# Substitutions in a minibinder against a Hymenobacter immunity protein

The target is an Immunity protein 35 domain-containing protein from Hymenobacter.

Target sequence: MLTKQEARRVAQTALAVIQEMPGNADLGLVLIGPLATESDLAWVFPFNTSEYVQTGNVGAMAVGVGPILVNRATGVPFVAPPMPLEHLLAQYAASNGEPYNWF

Starting binder, 91 residues: DEEEEEGAEMSEEEKKAKKKMIKIAKDFKEEYKDPSSATGDALDEFTAKILDVVEETAKKMGGKSRRRRRRILWYIAPNIIVIIIVAVKNA

Predicted starting complex, target first:
């Protein structure tokens, strides 16, 4: 199973992809390390803009974003939709930690 | 008419975009059955194909629904790209 450090590397690669998407070029996206959560199937890595994380300025906050999940067994990442963490993890488990089943 | 202001259901344009992006990912996997053989140029080309579908879909949808464009940009397209790039880089 992936360690937290291994999963963080995967999440960082995923975040870099999100950063490069059209319309995101002026965002400085960072993982929120202290909020990273271990669960049975996945590591959960919340993220937002560096400005929001450093300053708490709600005006800088990226809205409508969920965390990056990394499957602990497979290392496959999932850029999750915004929803309460308990509901997210339940739905992730129901999809067998397979992002293609979610879409 | 199918207006999906509050629903989670995909429009026909979103369904087509999802199918195109999944096919691009399947074709990439078939070409690079050993993920370690994929080059940075191959990943750039793959990413460009996915982003072309996103752009094409956004034009067809116009300004009708920011939720629908956000779904493609934040959930479907980035997930497909992320899964492939991580598979190659961690191979």
């Amino acid at each position: 199973m992936l360690t937290k450090q291994e999963a963080r590397r995967v999440a960082q690669t995923a975040l870099a992809v999100i950063q490069e998407m059209p319309g995101n070029a002026d965002l400085g996206l960072v993982l929120i390390g202290p909020l990273a959560t271990e669960s049975d199937l996945a590591w959960v890595f919340p993220f937002n803009t560096s400005e929001y994380v450093q300053t708490g300025n709600v005006g800088a906050m990226a809205v409508g974003v969920g965390p990056i999940l990394v499957n602990r067994a497979t290392g496959v990442p999932f850029v999750a939709p915004p929803m309460p963490l308990e509901h997210l993890l339940a739905q992730y488990a129901a999809s067998n930690g397979e992002p293609y089943n979610w879409f | 008419d199918e207006e999906e202001e509050e629903g989670a259901e995909m429009s026909e344009e979103e369904k087509k975009a999802k199918k195109k992006m999944i096919k691009i990912a399947k074709d990439f996997k078939e070409e690079y059955k050993d993920p370690s053989s994929a080059t940075g140029d191959a990943l750039d080309e793959f990413t460009a194909k996915i982003l072309d579908v996103v752009e094409e879909t956004a034009k067809k949808m116009g300004g009708k629904s920011r939720r629908r464009r956000r779904r493609i940009l934040w959930y479907i397209a980035p997930n497909i790209i992320v899964i492939i790039i991580v598979a190659v880089k961690n191979a």

All structures and binding effects described here are predicted, not measured.

## Ala25Tyr/Leu51Val

Binder Ala25 has no stable target contact, while Leu51 rests against target Met21 and Pro22. The predicted effect is neutral for binding, so the starting design remains the reference, the best design so far. Tyr25 reaches target Tyr100, but the shorter Val51 keeps only Pro22; gain and loss may cancel.

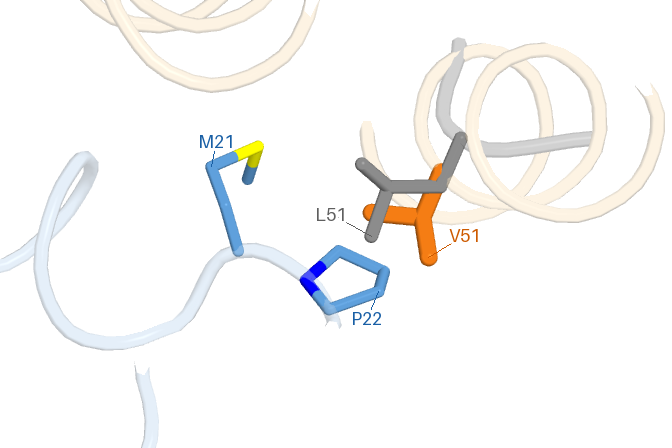
Leu51Val beside target Met21 and Pro22, with the old side chain gray, the new one orange and target residues blue. These views use one predicted model apiece and draw its polar contacts as dashes; the text counts only contacts that most of the models share.

## Leu73Lys/Ile76Phe/Asn79Thr

Binder Leu73 meets target Pro22, and Ile76 has no lasting contact. Asn79 lies against target Phe78 and Val79, hydrogen-bonding to the latter's backbone. The variant is predicted to bind far worse and is dropped. No reliable pose emerges; shorter threonine may miss the backbone bond.

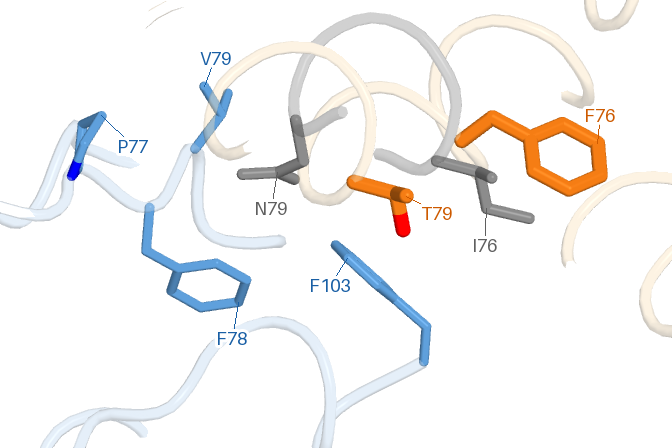
Asn79Thr and Ile76Phe, overlaid on the reference pose, near target Pro77, Phe78, Val79 and Phe103.

## Tyr75Lys/Ile83Met

Binder Tyr75 hydrogen-bonds to the backbone of target Gly64 and covers Ala80, Pro81 and Pro82; binder Ile83 meets target Tyr100. These substitutions should make binding much weaker. The binder's placement becomes uncertain, possibly because flexible lysine poorly replaces a ring against prolines.

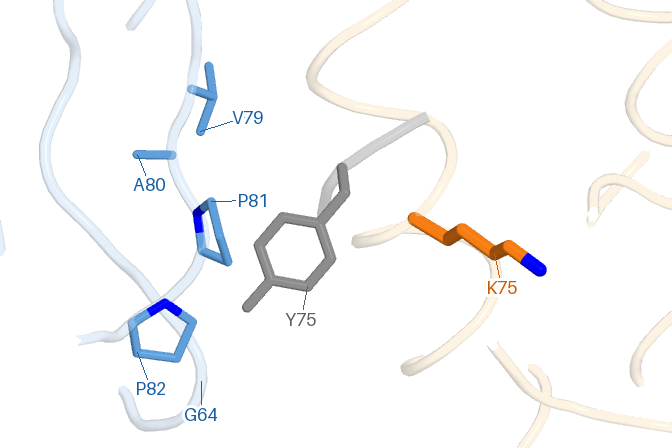
Tyr75Lys with target Gly64, Val79, Ala80, Pro81 and Pro82.

## Leu73Val/Tyr75Phe/Asn79Pro

Binder Leu73 contacts target Pro22, while Tyr75 and Asn79 each bond to the target backbone. Predicted binding is far worse than that of the reference, with no dependable pose. Phenylalanine lacks tyrosine's hydroxyl, and proline both removes an amide side chain and may distort the helix.

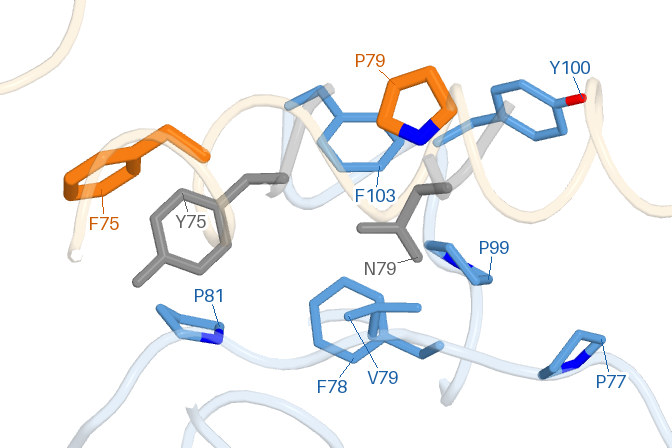
Tyr75Phe and Asn79Pro, overlaid on the reference pose, near target Phe78, Val79, Pro81 and Tyr100.

## Leu51Phe/Arg70Glu/Ile83Val

Binder Leu51 touches target Met21 and Pro22, Arg70 bonds to the target's Val63 backbone, and Ile83 meets target Tyr100. In the model, this combination hurts binding and leaves the pose unresolved. Glutamate cannot donate arginine's hydrogen bond, although the size changes could also matter.

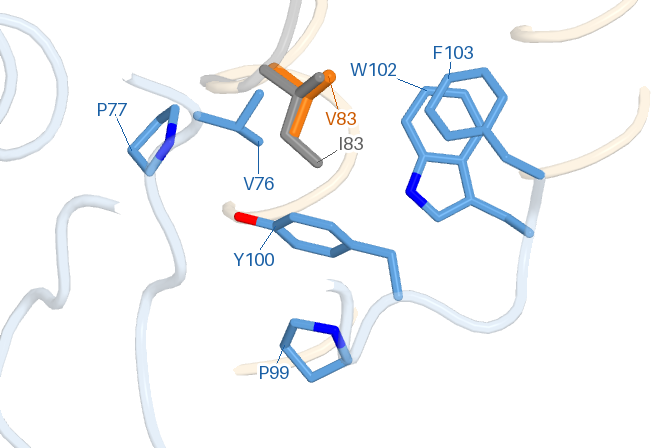
Ile83Val among target Val76, Pro77, Pro99 and Tyr100.

## Trp74Asn/Val82Met

Binder Trp74 nestles among target Ile18, Asn24, Phe47 and Val65, and Val82 against target Ala14, Val17 and Pro77. The pair appears inconsequential for predicted binding and is not kept. Asn74 trades its packing for a hydrogen bond to target Asn24, while Met82 adds target Thr13. Tyr75 loses its Gly64 bond. The large indole seems dispensable, at least alongside Met82.

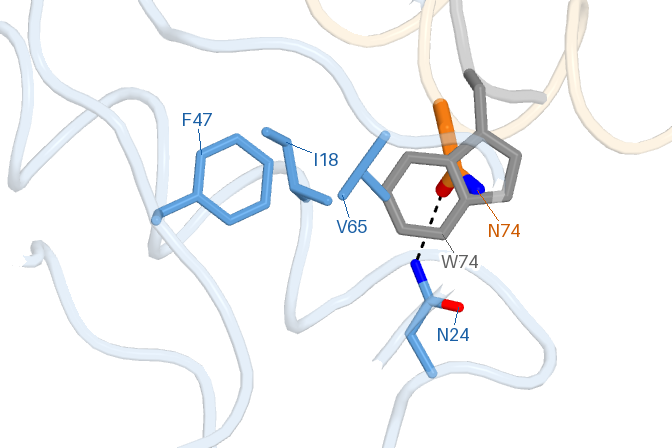
Trp74Asn with target Ile18, Asn24, Phe47 and Val65.

## Trp74Tyr/Ile81Phe/Asn90Trp

Binder Trp74 occupies the target patch around Ile18, Ile81 meets target Val17, and Asn90 grazes target Val10. The computed effect is strongly unfavorable for binding. No trustworthy pose results; the added bulk at 81 or 90 may crowd the target helix.

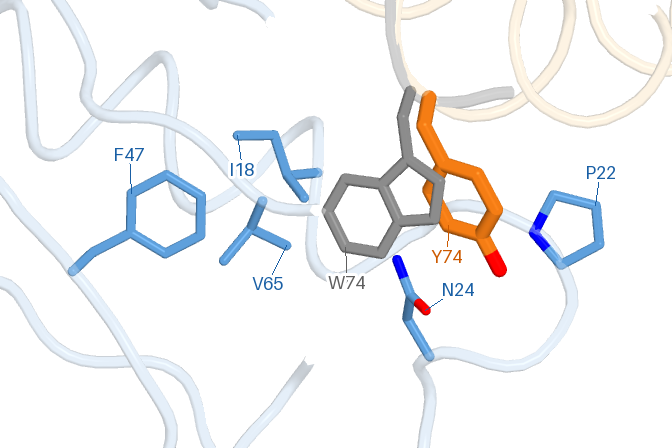
Trp74Tyr with target Ile18, Asn24, Phe47 and Val65.

## Leu73Ser/Lys89Arg

Binder Leu73 leans on target Pro22, and Lys89 brushes target Thr13. The prediction is no gain, no loss, and the reference stands. Ser73 only skims target Met21, while Arg89 hydrogen-bonds to Thr13. Either the leucine contributes little or the new bond compensates.

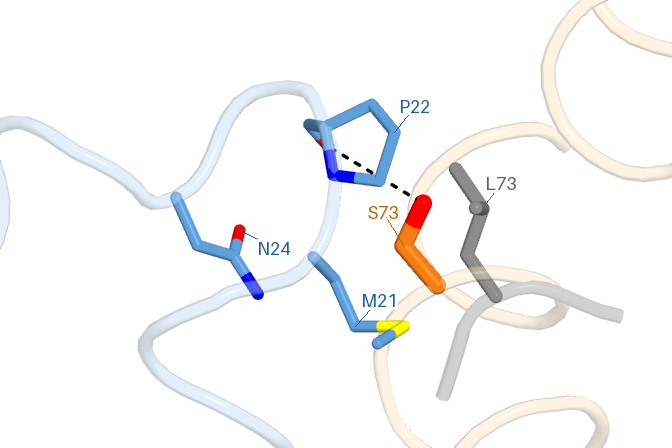
Leu73Ser near target Met21, Pro22 and Asn24.

## Ala25Lys/Leu73Arg/Ile81Leu

Binder Ala25 lacks a stable contact; Leu73 and Ile81 meet target Pro22 and Val17, respectively. Adding these substitutions should weaken binding greatly. With no reliable pose, the new positive charges and the altered branching at 81 all remain possible causes.

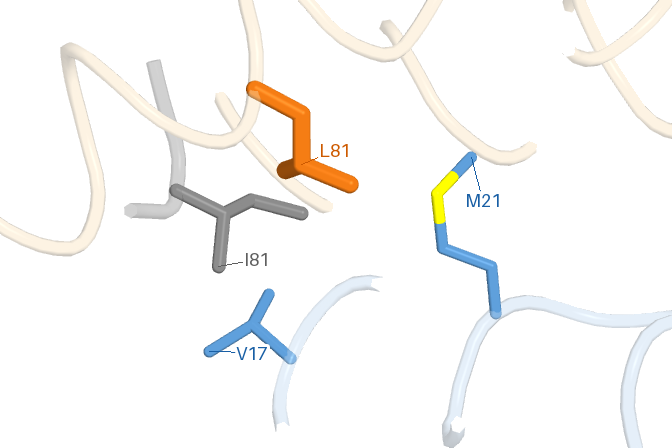
Ile81Leu beside target Val17 and Met21.

## Tyr75Trp/Ala77Arg

Binder Tyr75 spans target Gly64 and Ala80 to Pro82, while Ala77 lightly touches target Met21. Modelled binding falls far below that of the reference, and the pose is uncertain. Both replacements are larger and may not fit.

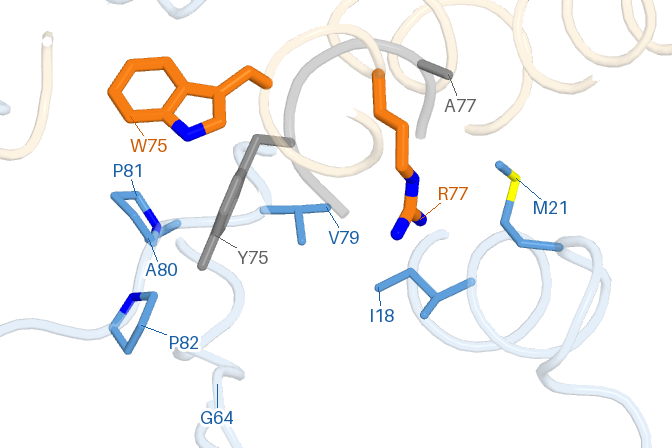
Tyr75Trp and Ala77Arg, overlaid on the reference pose, near target Met21, Gly64, Pro81 and Pro82.

## Asp41Glu/Asn90Leu

Binder Asp41 makes no lasting target contact, and Asn90 only grazes target Val10. The pair greatly helps predicted binding and becomes the reference. Leu90 settles against target Arg9, Val10 and Thr13, while Glu41 still has no stable contact. The pose shifts: binder Ile22 and Ile80 reach target Tyr100, Ile76 reaches target Phe103, and Trp74 leaves target Ile18 and Phe47. Nonpolar packing by leucine is the likelier cause, though it is not tested alone.

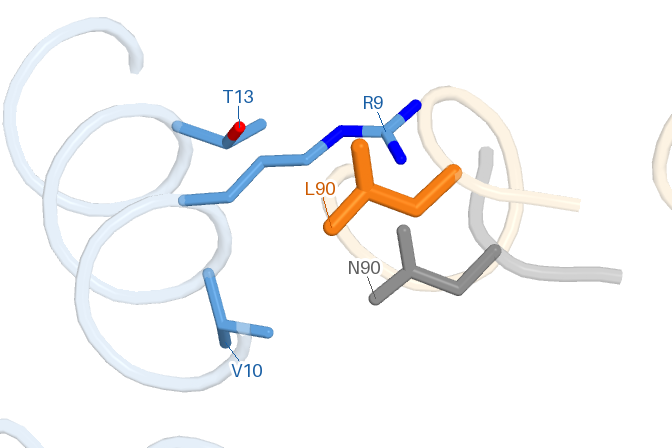
Asn90Leu with target Arg9, Val10 and Thr13.

## Arg70Trp/Ile83Tyr

Binder Arg70 now has no persistent contact, and Ile83 sits against target Val76, Pro99 and Tyr100. The change appears detrimental to predicted binding and is dropped. Trp70 finds no stable partner, Tyr83 loses target Pro99, and binder Ile80, Ile81 and Leu90 also shed contacts. The ring at 83 may disturb the helix's seating.

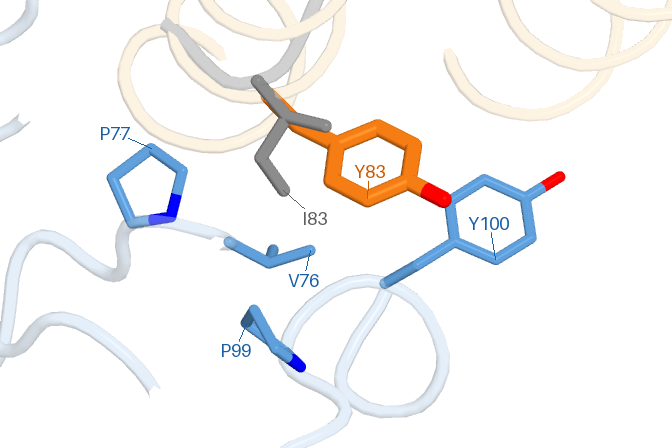
Ile83Tyr with target Val76, Pro77, Pro99 and Tyr100.

## Lys23Gln/Lys33Pro/Pro78Leu

Binder Lys23 and Lys33 have no stable target contacts; Pro78 meets target Met21. The predicted effect is favorable for binding, and all three substitutions enter the reference. Gln23 and Pro33 gain no contacts, but Leu78 bridges target Met21 and Val79. Leucine plausibly fills more space and regularizes the helix, although the other two may contribute indirectly.

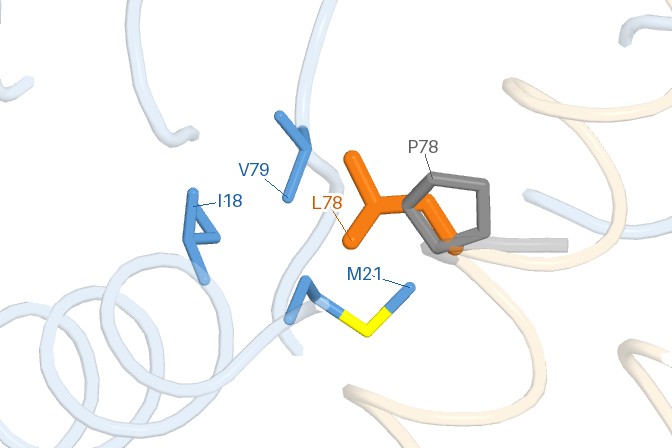
Pro78Leu with target Ile18, Met21 and Val79.

## Met61Leu/Trp74Phe/Tyr75His

Binder Met61 has no stable target contact, and Trp74 rests on target Met21. Tyr75 bonds to the backbone of target Gly64 and Ala80 and contacts Val79, Ala80, Pro81 and Phe103. The variant is expected to bind better and becomes the reference. Leu61 gains no contact, Phe74 retains Met21, and His75 bonds to the Val79 backbone while touching Pro81. The pose shifts, bringing binder Lys18 and Ile22 onto target Trp102. The smaller rings may permit this reseating, but their separate roles are unknown.

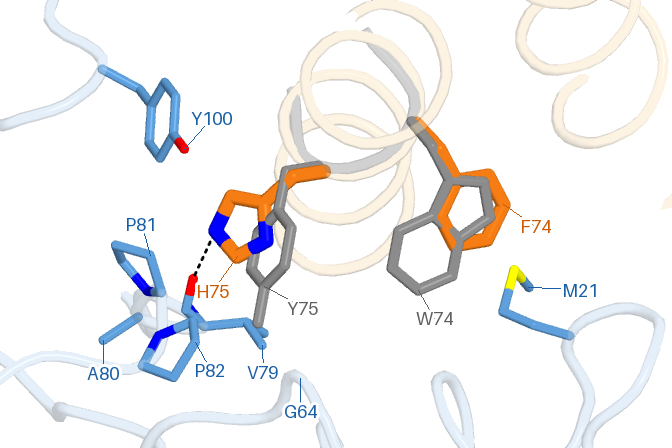
Tyr75His and Trp74Phe near target Met21, Gly64, Val79 and Pro81.

## Leu51Pro/Leu78Phe

Binder Leu51 contacts target Pro22, and Leu78 contacts target Ile18 and Met21. These substitutions should make binding far weaker. Pro51 loses its contact. Phe78 adds target Val79, but binder Ile81 and Val82 lose target Met21 and Val17, respectively. Proline may disrupt its helix, or phenylalanine may wedge the surfaces apart.

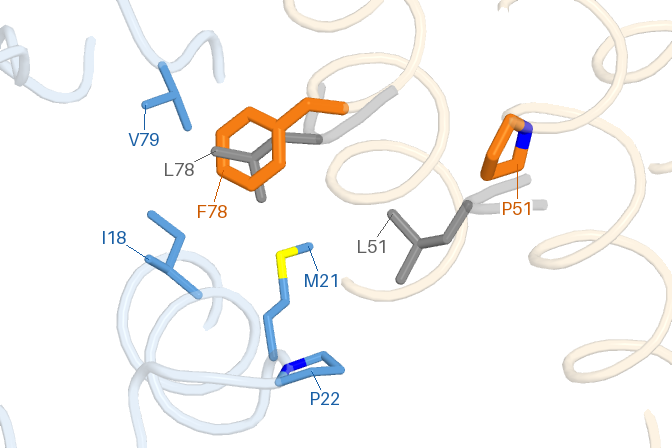
Leu78Phe and Leu51Pro with target Ile18, Met21, Pro22 and Val79.

## Lys18Glu/Ile22Arg/Asn79Leu

Binder Lys18 and Ile22 lie against target Trp102. Asn79 contacts target Phe78, Val79 and Tyr100 and bonds to the Val79 backbone. Predicted binding is far worse than that of the reference. Glu18 and Arg22 both leave Trp102, though Arg22 bonds to the target's Tyr100 backbone. Leu79 meets target Phe78 and Phe103 but loses the Val79 bond, probably a costly exchange.

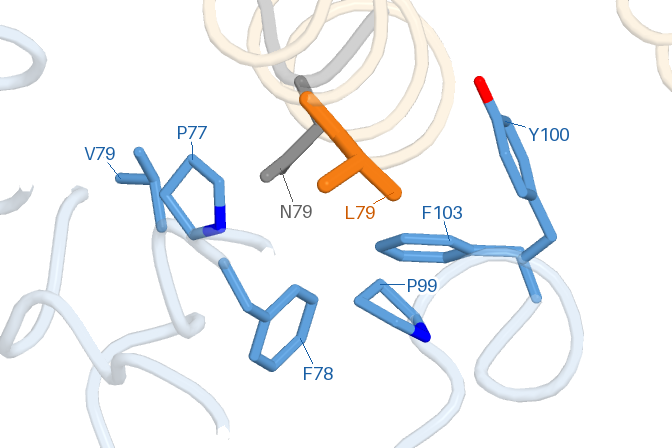
Asn79Leu with target Phe78, Val79, Tyr100 and Phe103.

## The resulting design

The best design carries Lys23Gln/Lys33Pro/Asp41Glu/Met61Leu/Trp74Phe/Tyr75His/Pro78Leu/Asn90Leu. It is predicted to bind far better than the starting design, with a confidently modelled interface.

Final sequence: DEEEEEGAEMSEEEKKAKKKMIQIAKDFKEEYPDPSSATGEALDEFTAKILDVVEETAKKLGGKSRRRRRRILFHIALNIIVIIIVAVKLA

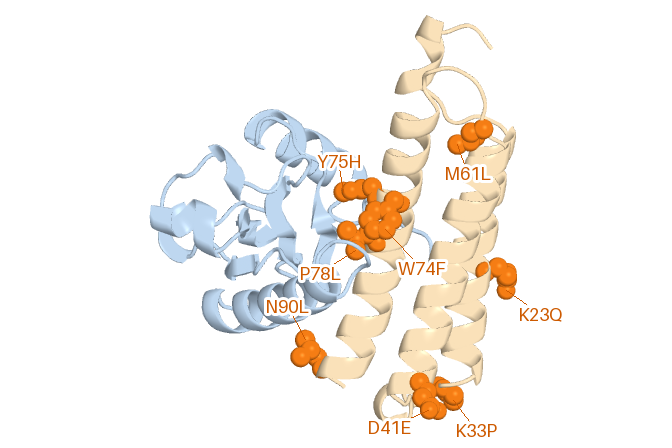
The final complex, with the target pale blue, the binder pale orange and substituted side chains as orange spheres.

## What this target wants

The predictions favor a largely nonpolar binder helix lying along the target's Val10–Met21 stretch and its Val76–Ala80 strand. Aliphatic side chains at binder positions 78, 81, 82, 83, 85 and 86 carry much of the packing, with Phe74 on target Met21 and Leu90 on target Val10 and Thr13.

Polar groups suit the target's Val79 backbone, which bonds to binder His75 and Asn79. Every variant replacing Asn79 fares far worse in the predictions, though each has other changes too. Target Trp102 and Phe103 are covered by binder Lys18, Ile22, Ala25 and isoleucines 76, 80, 83 and 84.

With the same caveat about combined substitutions, the predictions argue against aromatic bulk at binder positions 78, 81, 83 and 90, new prolines at helical positions 51 and 79, and trading packing on Trp102 for new charges.